# Walking Through Binder Replacements Against a Marinobacter DUF306 Protein

The target is a DUF306 domain-containing protein from Marinobacter. Every structure and binding outcome described here was computed by a model, and none was measured.

Target sequence: MDKSWMTWRLTVVVSCLLGLAGCMSQPLMGSGNVPLTNTYWKLQEVAGAPMPDAGAASEAHLILRDDGVVNGFSGCNAFRGEYEVINNRNLVFSRMASTRRACHNIDIPEPAFFRALENTAGVQMEDRHLRLLDTDGQELAEFEAITQP

Starting binder sequence, the first parent sequence: MFFIRIIMRLLRNRRFREFIFYFLLRLQDEVYRFREENENSGFSREIREAIREILDIIEDMIFIVIRVEEELYRRRAQQ

Computed backbone of the complex, before any changes:
């Protein structure tokens, strides 16, 4: 077998490695913005009202997974659904399902939170804050990114 | 407990986890529908309590599935 098949194998391997390197660009950590996906988004406001303080186990939040799934917790009930982001501006939730447990020891506006998700049409991210917007651009909910070690 | 380990291993499989999640949601809906369709038939207190306990168990199972999924994804994202 000639030297040429070895050269061809090396060429293919190098080309694959160069292609992978080109797809792995990461934002700088000092940019001030966190990634939209895979971030723990703690709910700060919904329907114009701040969330009441709750213990860590009762903290309302969501995570927009990079596989198109949203997981979250309303402060009492866990929920799961799907989402789609278009042009880093439009956001739609679909196929949302949640538990329906009776809530103790917390006063949360759970119906307002789920209604905000239902009515979401857009997204705005600034620094460490995520805003869900309706079709008119009005804020439905606001989240803050919580850094995970 | 050995059975808990097997269940947790099965929940690592995405297709199985999604199947169980939607199965539990459907089961929950059927139990709610059963309760409502028979509300005027005068269930005994014992039957009403059993239905409540069944719904609580279903809710706990759904909650666990969602939280397990979140944790599995969080760990994968940290790698």
């Amino acid at each position: 077998m000639d030297k040429s098949w070895m050269t061809w194998r090396l060429t293919v391997v190098v080309s694959c490695l160069l292609g992978l390197a080109g797809c792995m660009s990461q934002p700088l950590m000092g940019s001030g913005n966190v990634p939209l996906t895979n971030t723990y988004w703690k709910l700060q406001e919904v329907a114009g009202a701040p969330m009441p303080d709750a213990g860590a186990a009762s903290e309302a939040h969501l995570i927009l997974r990079d596989d198109g799934v949203v997981n979250g917790f309303s402060g009492c009930n866990a929920f799961r659904g799907e989402y789609e982001v278009i042009n880093n501006r439009n956001l739609v939730f679909s196929r949302m399902a949640s538990t329906r447990r009776a809530c103790h020891n917390i006063d949360i506006p759970e119906p307002a939170f789920f209604r905000a998700l239902e009515n979401t049409a857009g997204v705005q991210m600034e620094d460490r804050h995520l805003r869900l917007l309706d079709t008119d651009g009005q804020e439905l909910a606001e989240f803050e990114a919580i850094t995970q070690p | 407990m050995f059975f808990i380990r097997i269940i947790m291993r099965l929940l690592r499989n995405r297709r199985f986890r999604e199947f169980i999640f939607y199965f539990l949601l459907r089961l929950q809906d059927e139990v709610y529908r059963f309760r409502e369709e028979n509300e005027n038939s005068g269930f005994s207190r014992e039957i009403r309590e059993a239905i409540r306990e069944i719904l609580d168990i279903i809710e706990d199972m759904i909650f666990i599935v969602i939280r397990v999924e979140e944790e599995l994804y969080r760990r994968r994202a940290q790698q």

## 1. Phe23→Leu

This candidate carried one replacement in helix 2 of the binder, Phe23→Leu. Phe23 had no steady contact with the target.

The candidate was predicted to bind about as well as the parent sequence, which stayed unchanged. Leu23 made no steady target contact either. One greasy side chain had replaced another away from the interface, which probably explains why so little happened.

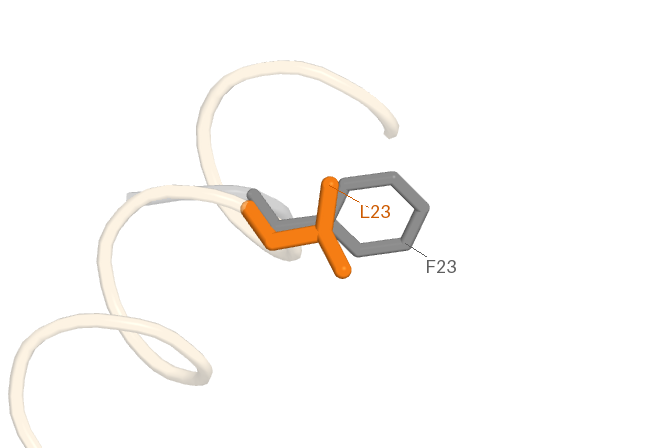
Close-up of Phe23→Leu, with the old side chain in gray and the new one in orange; no target residue, which would be blue, is close enough to be drawn. In every panel, a dashed line is a polar contact in that particular model; only those that persist from model to model count as bonds in the text.

## 2. Glu70→Ile

The replacement was Glu70→Ile, in the binder's helix 3. Glu70 hydrogen-bonded to the target's His61 and lay against its Ile63.

This change was predicted to impair binding, so Glu70 stayed in the parent sequence. The model did not settle on a reliable placement for the candidate, so no new contacts can be read. A likely factor is that isoleucine could touch Ile63 but cannot replace the hydrogen bond to His61.

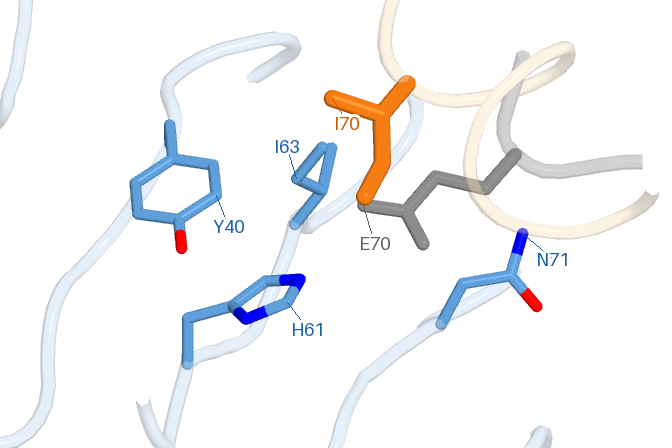
Close-up of Glu70→Ile with the target's Tyr40, His61, Ile63 and Asn71.

## 3. Glu69→Thr

Next came Glu69→Thr, also in helix 3. Glu69 formed salt bridges with the target's Arg65 and Arg80, lay against both, and hydrogen-bonded to its Asn71.

The candidate was predicted to bind worse, and the parent sequence was not updated. Its pose was too uncertain to yield contacts. Threonine is polar but uncharged, so the probable cost was the loss of the negative charge facing two arginines.

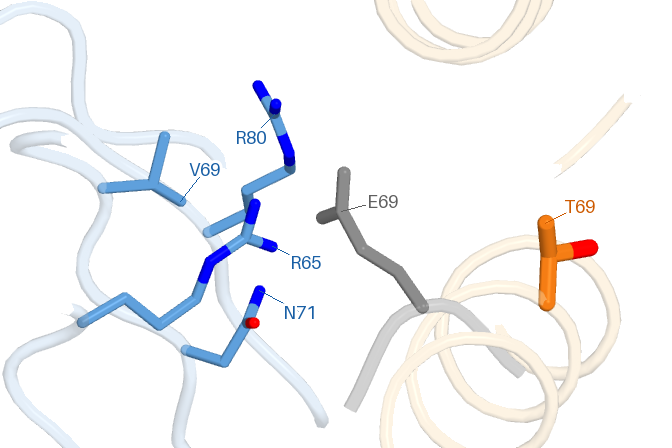
Close-up of Glu69→Thr, laid onto the earlier design's pose, with the target's Arg65, Val69, Asn71 and Arg80.

## 4. Glu69→Tyr

At the same helix 3 position, this candidate had Glu69→Tyr. The parent's Glu69 still held its salt bridges to the target's Arg65 and Arg80 and its hydrogen bond to Asn71.

Binding was again predicted to be worse, and glutamate remained. No dependable pose emerged. Tyrosine offers an aromatic ring and some polarity, but neither seems to have made up for the missing negative charge.

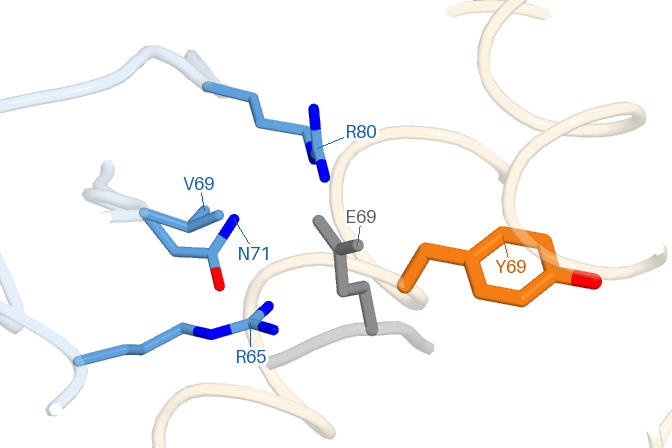
Close-up of Glu69→Tyr, laid onto the earlier design's pose, with the target's Arg65, Val69, Asn71 and Arg80.

## 5. Glu69→Trp with Gln78→Ile

Two replacements came together here, both in helix 3: Glu69→Trp and Gln78→Ile. Glu69 bridged the target's Arg65 and Arg80 and hydrogen-bonded to Asn71, while Gln78 only grazed the target's Pro149.

The pair was predicted to impair binding, and neither replacement was carried forward. With no trustworthy placement, the new contacts are unknown. Loss of the charge at position 69 is a plausible contributor, but this candidate cannot separate the two effects.

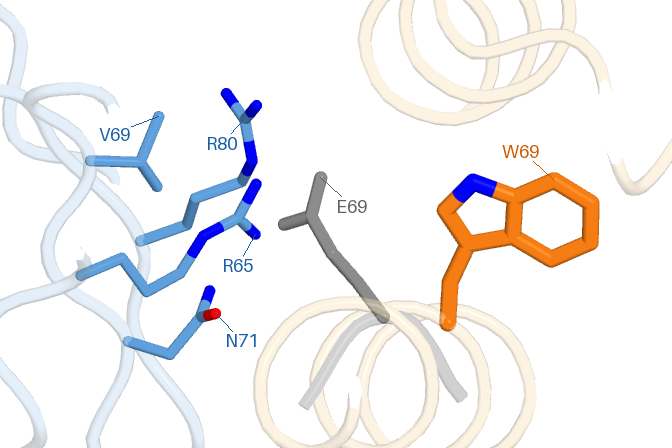
Close-up of Glu69→Trp, laid onto the earlier design's pose, with the target's Arg65, Val69, Asn71 and Arg80.

## 6. Glu69→Leu

Here the replacement was Glu69→Leu. Once more, the old side chain was the one forming salt bridges with the target's Arg65 and Arg80 and a hydrogen bond with Asn71.

Leucine was predicted to make the design bind worse, so the parent sequence kept Glu69. The model gave no reliable pose. Leucine is close to glutamate in size but has neither charge nor hydrogen-bonding ability, which suggests that filling the space was not enough.

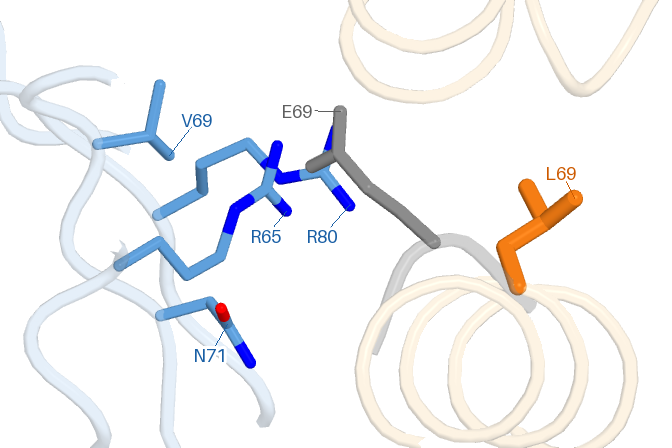
Close-up of Glu69→Leu with the target's Arg65, Val69, Asn71 and Arg80.

## 7. Glu18→Asp

This candidate carried Glu18→Asp in helix 2. Glu18 formed a salt bridge with the target's Arg80.

Predicted binding was about the same, and the parent sequence stayed as it was. Asp18 had no steady target contact, so the salt bridge was gone. The binder's Arg14 also no longer sat close to the like-charged Arg80. Losing an attraction and a repulsion together may have roughly balanced out.

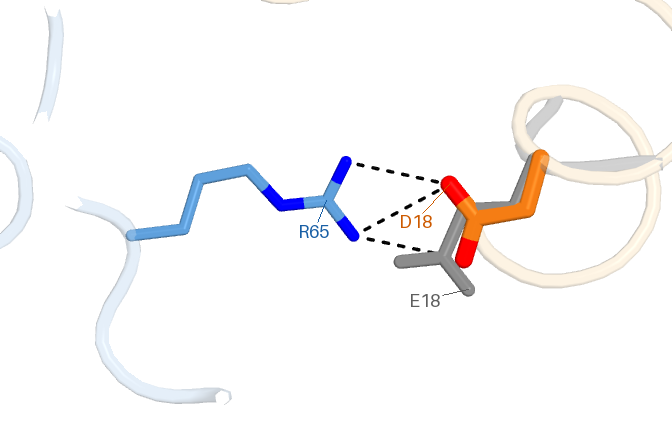
Close-up of Glu18→Asp, with the old binder laid onto the new pose, and the target's Arg65.

## 8. Glu59→Asn

The replacement was Glu59→Asn in helix 3. Glu59 lay against the target's Thr99, Arg100 and Arg101, and its side chain hydrogen-bonded to the backbone of Arg100.

This candidate was predicted to bind better and became the new parent sequence, now carrying Asn59. Asn59 kept the hydrogen bond to Arg100's backbone and the contacts with Thr99 and Arg101. The pose shifted: the binder's Tyr22 gained a hydrogen bond to Arg80, and Tyr32 gained one to the backbone of Arg100, while Phe21 lost its contact with Ala97. Asparagine is polar enough to preserve the hydrogen bond without a charge, though the gain may owe more to the shifted pose.

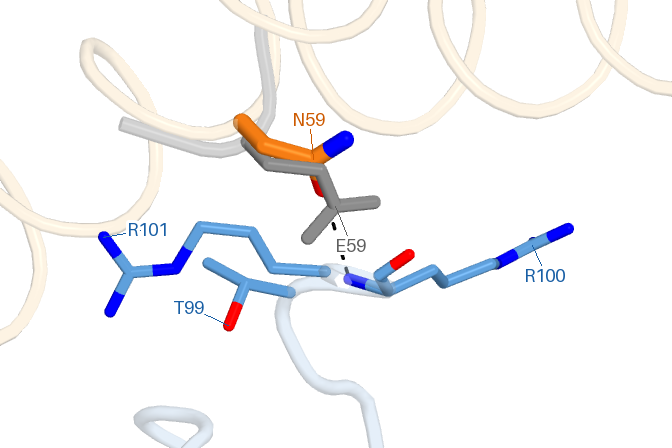
Close-up of Glu59→Asn, with the old binder laid onto the new pose, and the target's Thr99, Arg100 and Arg101.

## 9. Phe21→Ala

In helix 2, Phe21→Ala was the only replacement. Phe21 rested against the target's Arg80.

The candidate was predicted to bind far worse, and Phe21 was retained. Ala21 made no steady contact. The pose moved, the binder's Tyr22 lost its hydrogen bond to Arg80, and Arg74 came to lie against the target's Tyr40. Alanine is probably too small to cover the surface that the phenylalanine ring had covered.

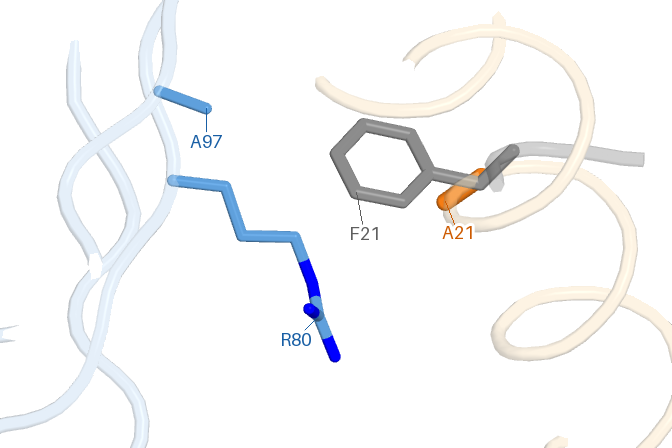
Close-up of Phe21→Ala with the target's Arg80 and Ala97.

## 10. Met1→Asp

This replacement, Met1→Asp, sat in the loop at the very start of the binder. Met1 had no steady contact with the target.

Binding was predicted to be essentially unchanged, and Met1 stayed. Asp1 made no steady contact either. Even a switch from greasy to negatively charged appears to matter little at an end that does not engage the target.

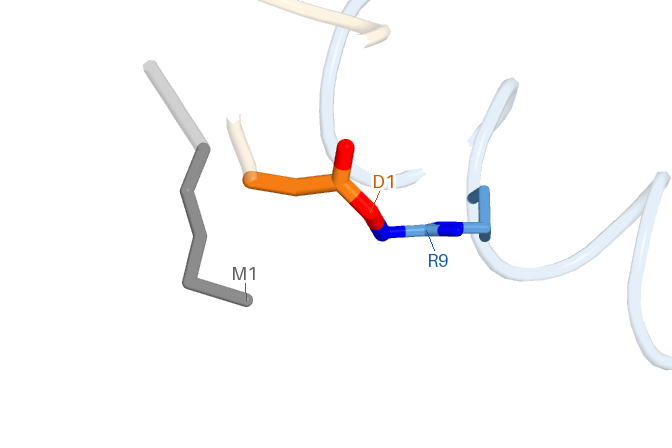
Close-up of Met1→Asp with the target's Arg9.

## 11. Phe21→Thr

The helix 2 position 21 came up again, this time as Phe21→Thr. Phe21 was still packed against the target's Arg80.

Threonine was predicted to impair binding, so the parent sequence was left alone. Thr21 only brushed Arg80. In the shifted pose, other binder residues also lost contacts with that arginine: Glu18 its salt bridge, Tyr22 its hydrogen bond and Glu69 its packing. A small, polar side chain was probably a poor substitute for a broad aromatic one.

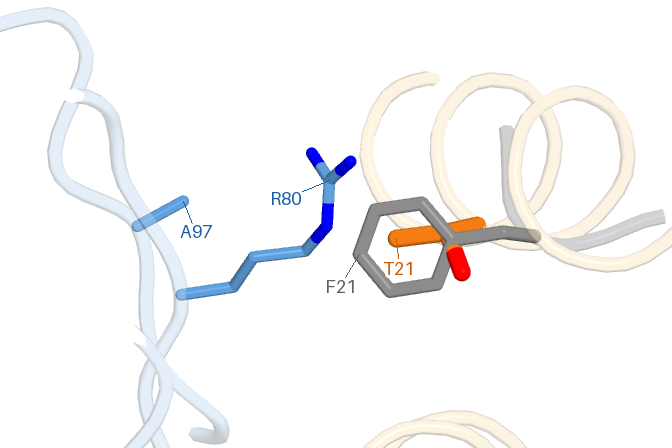
Close-up of Phe21→Thr with the target's Arg80 and Ala97.

## 12. Glu71→Gln

Glu71→Gln was a replacement in helix 3. Glu71 made no steady contact with the target.

The candidate was predicted to perform about as well as the parent sequence, which did not change. Gln71 was equally free of steady contacts. The pose shifted, and the binder's Phe63 gained packing against the target's Thr99. Removing a charge that touched nothing on the target probably had little direct effect.

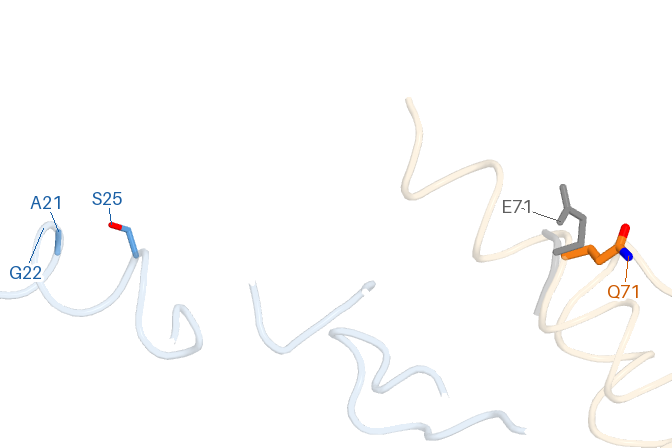
Close-up of Glu71→Gln with the target's Ala21, Gly22 and Ser25.

## 13. Gln28→Asn

This candidate had Gln28→Asn in helix 2. The Gln28 side chain hydrogen-bonded to the backbone of the target's Ser98 and to Arg100, and it also lay against Arg100.

The replacement was predicted to make binding worse, and Gln28 stayed. Asn28 barely reached Arg100 and made neither hydrogen bond. The binder's Glu70 also lost its packing against the target's Asn71. Asparagine carries the same chemical group on a shorter side chain, so reach is the likely problem.

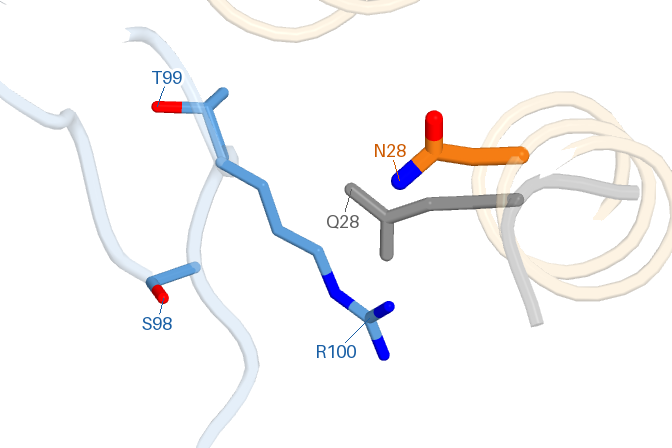
Close-up of Gln28→Asn with the target's Ser98, Thr99 and Arg100.

## 14. Asn59→Tyr

Position 59 in helix 3 now changed by Asn59→Tyr. Asn59 packed against the target's Thr99 and Arg101, and its side chain hydrogen-bonded to the backbone of Arg100.

Tyrosine was predicted to improve binding, so it entered the parent sequence in place of Asn59. Tyr59 kept the hydrogen bond and packed against Thr99, Arg100 and Arg101. Elsewhere, the binder's Asp56 gained a salt bridge with Arg101, Arg14 packed against Asp67, and Ile66 traded Arg80 for Asn71. In exchange, Gln28 lost its packing against Arg100, and Tyr32 lost its hydrogen bond to that residue's backbone. The larger aromatic side chain likely helped by covering more of the arginine-rich loop.

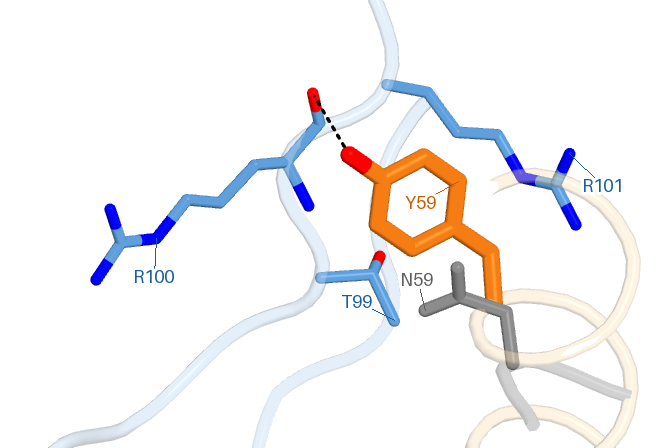
Close-up of Asn59→Tyr with the target's Thr99, Arg100 and Arg101.

## 15. Val31→Gly with Glu69→Asp

Two replacements were combined: Val31→Gly in helix 2 and Glu69→Asp in helix 3. Val31 had no steady target contact, whereas Glu69 held its salt bridges to the target's Arg65 and Arg80 and its hydrogen bond to Asn71.

Together they were predicted to impair binding, and neither was adopted. Asp69 nevertheless kept all those polar contacts and packed against Arg65. The binder's Glu18 gained a salt bridge with Arg65 but sat near the like-charged Asp67, and Tyr22 packed against Arg80. Arg14 lost its packing and salt bridge with Asp67, and Asp56 its salt bridge with Arg101. Glycine tends to loosen helices, which may have contributed, but the two effects cannot be separated here.

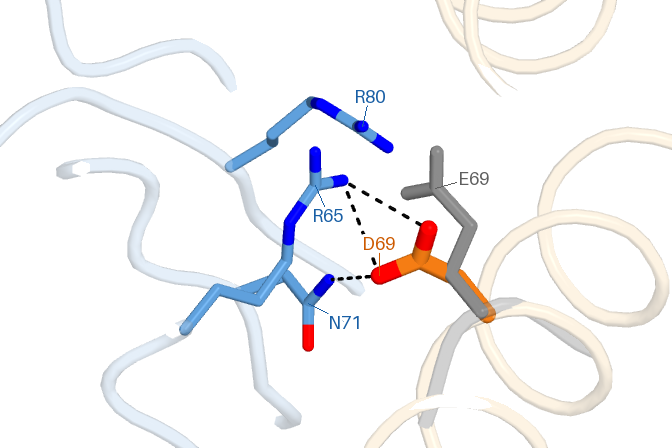
Close-up of Glu69→Asp with the target's Arg65, Asn71 and Arg80.

## 16. Arg74→Ile

Arg74→Ile was the next replacement, in helix 3. Arg74 packed against the target's Gln148.

Predicted binding hardly moved, and the parent sequence kept Arg74. Ile74 instead packed against the target's Tyr40 and Ile63, a reasonable setting for a greasy side chain. Among other binder residues, Glu18 gained packing on Arg80, but Arg14 came near that like-charged residue. Gln28 switched its hydrogen bond from the backbone of Ser98 to that of Arg100, Asp56 lost its salt bridge with Arg101, and Ile66 lost its packing on Phe79. These gains and losses may have offset each other.

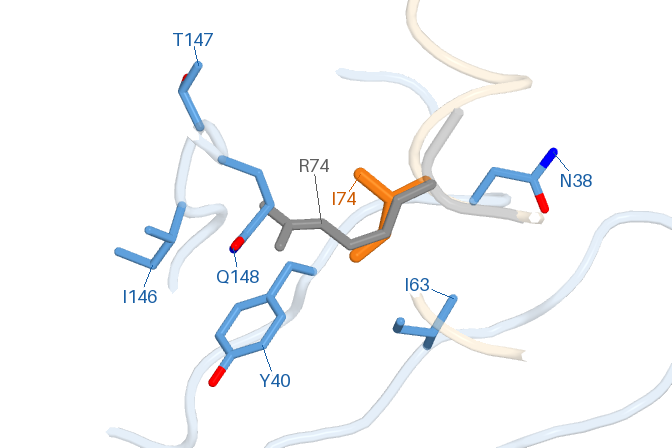
Close-up of Arg74→Ile with the target's Asn38, Tyr40, Ile63, Ile146, Thr147 and Gln148.

## 17. Gln78→Arg

Near the end of helix 3, this candidate had Gln78→Arg. Gln78 only skimmed the target's Ser25 and Gln148.

The design was predicted to bind about equally well, and the parent sequence was unchanged. Arg78 merely skimmed Gln148. The binder's Arg74 gained a hydrogen bond to the backbone of the target's Ile146, while Arg14 lost its packing on Asp67. Position 78 touched so little that a small effect is unsurprising.

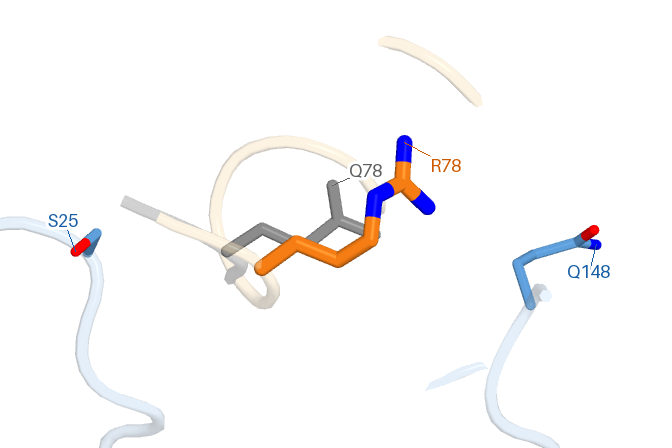
Close-up of Gln78→Arg with the target's Ser25 and Gln148.

## 18. Tyr59→Asn with Glu69→Asp

This candidate paired two helix 3 replacements, Tyr59→Asn and Glu69→Asp. Tyr59 packed on the target's Thr99, Arg100 and Arg101 and hydrogen-bonded to Arg100's backbone. Glu69 bridged Arg65 and Arg80 and hydrogen-bonded to Asn71.

The pair was predicted to improve binding, and both replacements entered the parent sequence. Asn59 packed on Thr99 and Arg101, its side chain hydrogen-bonded to Arg100's backbone, and its own backbone hydrogen-bonded to Arg101. Asp69 kept both salt bridges but not the bond to Asn71. With the pose shifted, the binder's Gln28 packed on Arg100, Tyr32 hydrogen-bonded to that residue's backbone, and Ile66 packed on Arg80. Arg14 moved away from Arg65 and lost its contacts with Asp67.

This design differs from the Asn59 parent of candidate 14 only by Asp69. It ranked above Tyr59, which had ranked above that parent, so the predictions indirectly favor Asp69 when Asn59 is present.

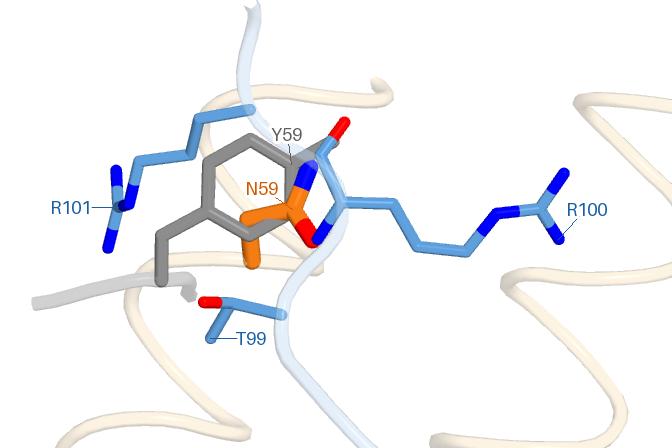
Close-up of Tyr59→Asn with the target's Thr99, Arg100 and Arg101.

## 19. Gln78→Arg in the new parent

Gln78→Arg returned, now alongside Asn59 and Asp69. In this pose, Gln78 had no steady target contact.

This time the replacement was predicted to make binding worse, and Gln78 stayed. Arg78 had no steady contact either, and the only recorded loss was Asn59's packing on the target's Thr99. The contacts do not clearly explain why the same replacement had been neutral before.

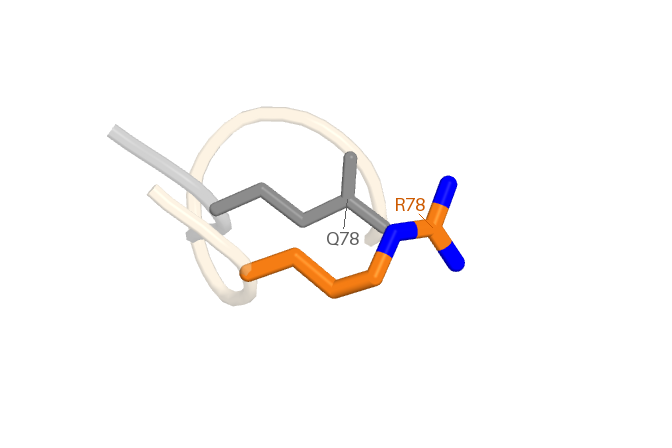
Close-up of Gln78→Arg, with no target residue close enough to be drawn.

## The best design

The overall best was candidate 18, which differs from the starting design by Glu59→Asn and Glu69→Asp. It was predicted to bind far better than the start.

Final binder sequence: MFFIRIIMRLLRNRRFREFIFYFLLRLQDEVYRFREENENSGFSREIREAIREILDIINDMIFIVIRVDEELYRRRAQQ

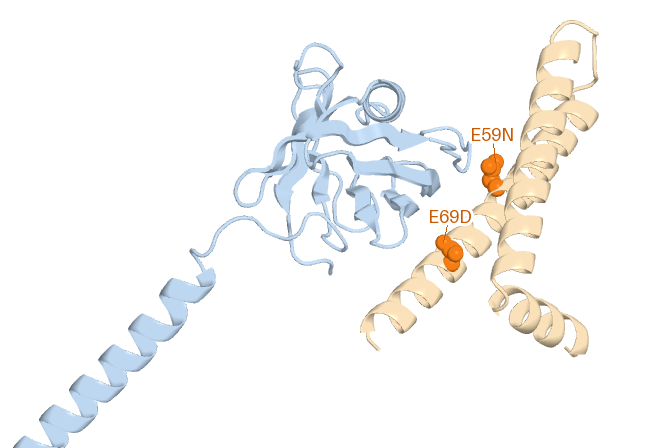
The whole final complex, with the target in pale blue, the binder in pale orange and the side chains that differ from the start as orange spheres.

## What this target wants from a binder

The target presents many arginines, and the predictions favor meeting them with well-placed acids. Position 69 is the clearest case. Threonine, tyrosine and leucine were each predicted to be worse than glutamate, as was tryptophan when paired with another replacement. Aspartate kept the salt bridges to Arg65 and Arg80. It did well with Asn59 but poorly alongside Tyr59 and Gly31, so its benefit may depend on its surroundings. In the final model, the binder's Asp29 and Asp60 also pair with Arg100 and Arg101, though neither was varied.

Position 59 favors a polar side chain that hydrogen-bonds to Arg100's backbone. Asparagine and tyrosine both outranked the residue they first replaced, and the better choice seems to depend on the rest of the interface.

Position 21 needs a large aromatic side chain against Arg80; alanine and threonine were too small. Position 28 favors glutamine, whose reach asparagine lacks, and position 70 favors glutamate over isoleucine. The binder's Leu25, Ile62, Phe63 and Ile66 supply greasy contacts, while Tyr22, Tyr32 and Tyr73 combine packing with hydrogen bonds. These seven were not varied, so their importance is inferred from contacts alone.

Positions 1, 23 and 71 tolerated the single replacements tried, as did 18 and 74, even though their contacts changed. Position 78 calls for more caution, since arginine was neutral in one parent and harmful in another. Overall, the predictions advise against removing the acid at 69, shrinking the aromatic at 21 or shortening the side chain at 28, and they favor rechecking even quiet positions whenever the parent changes.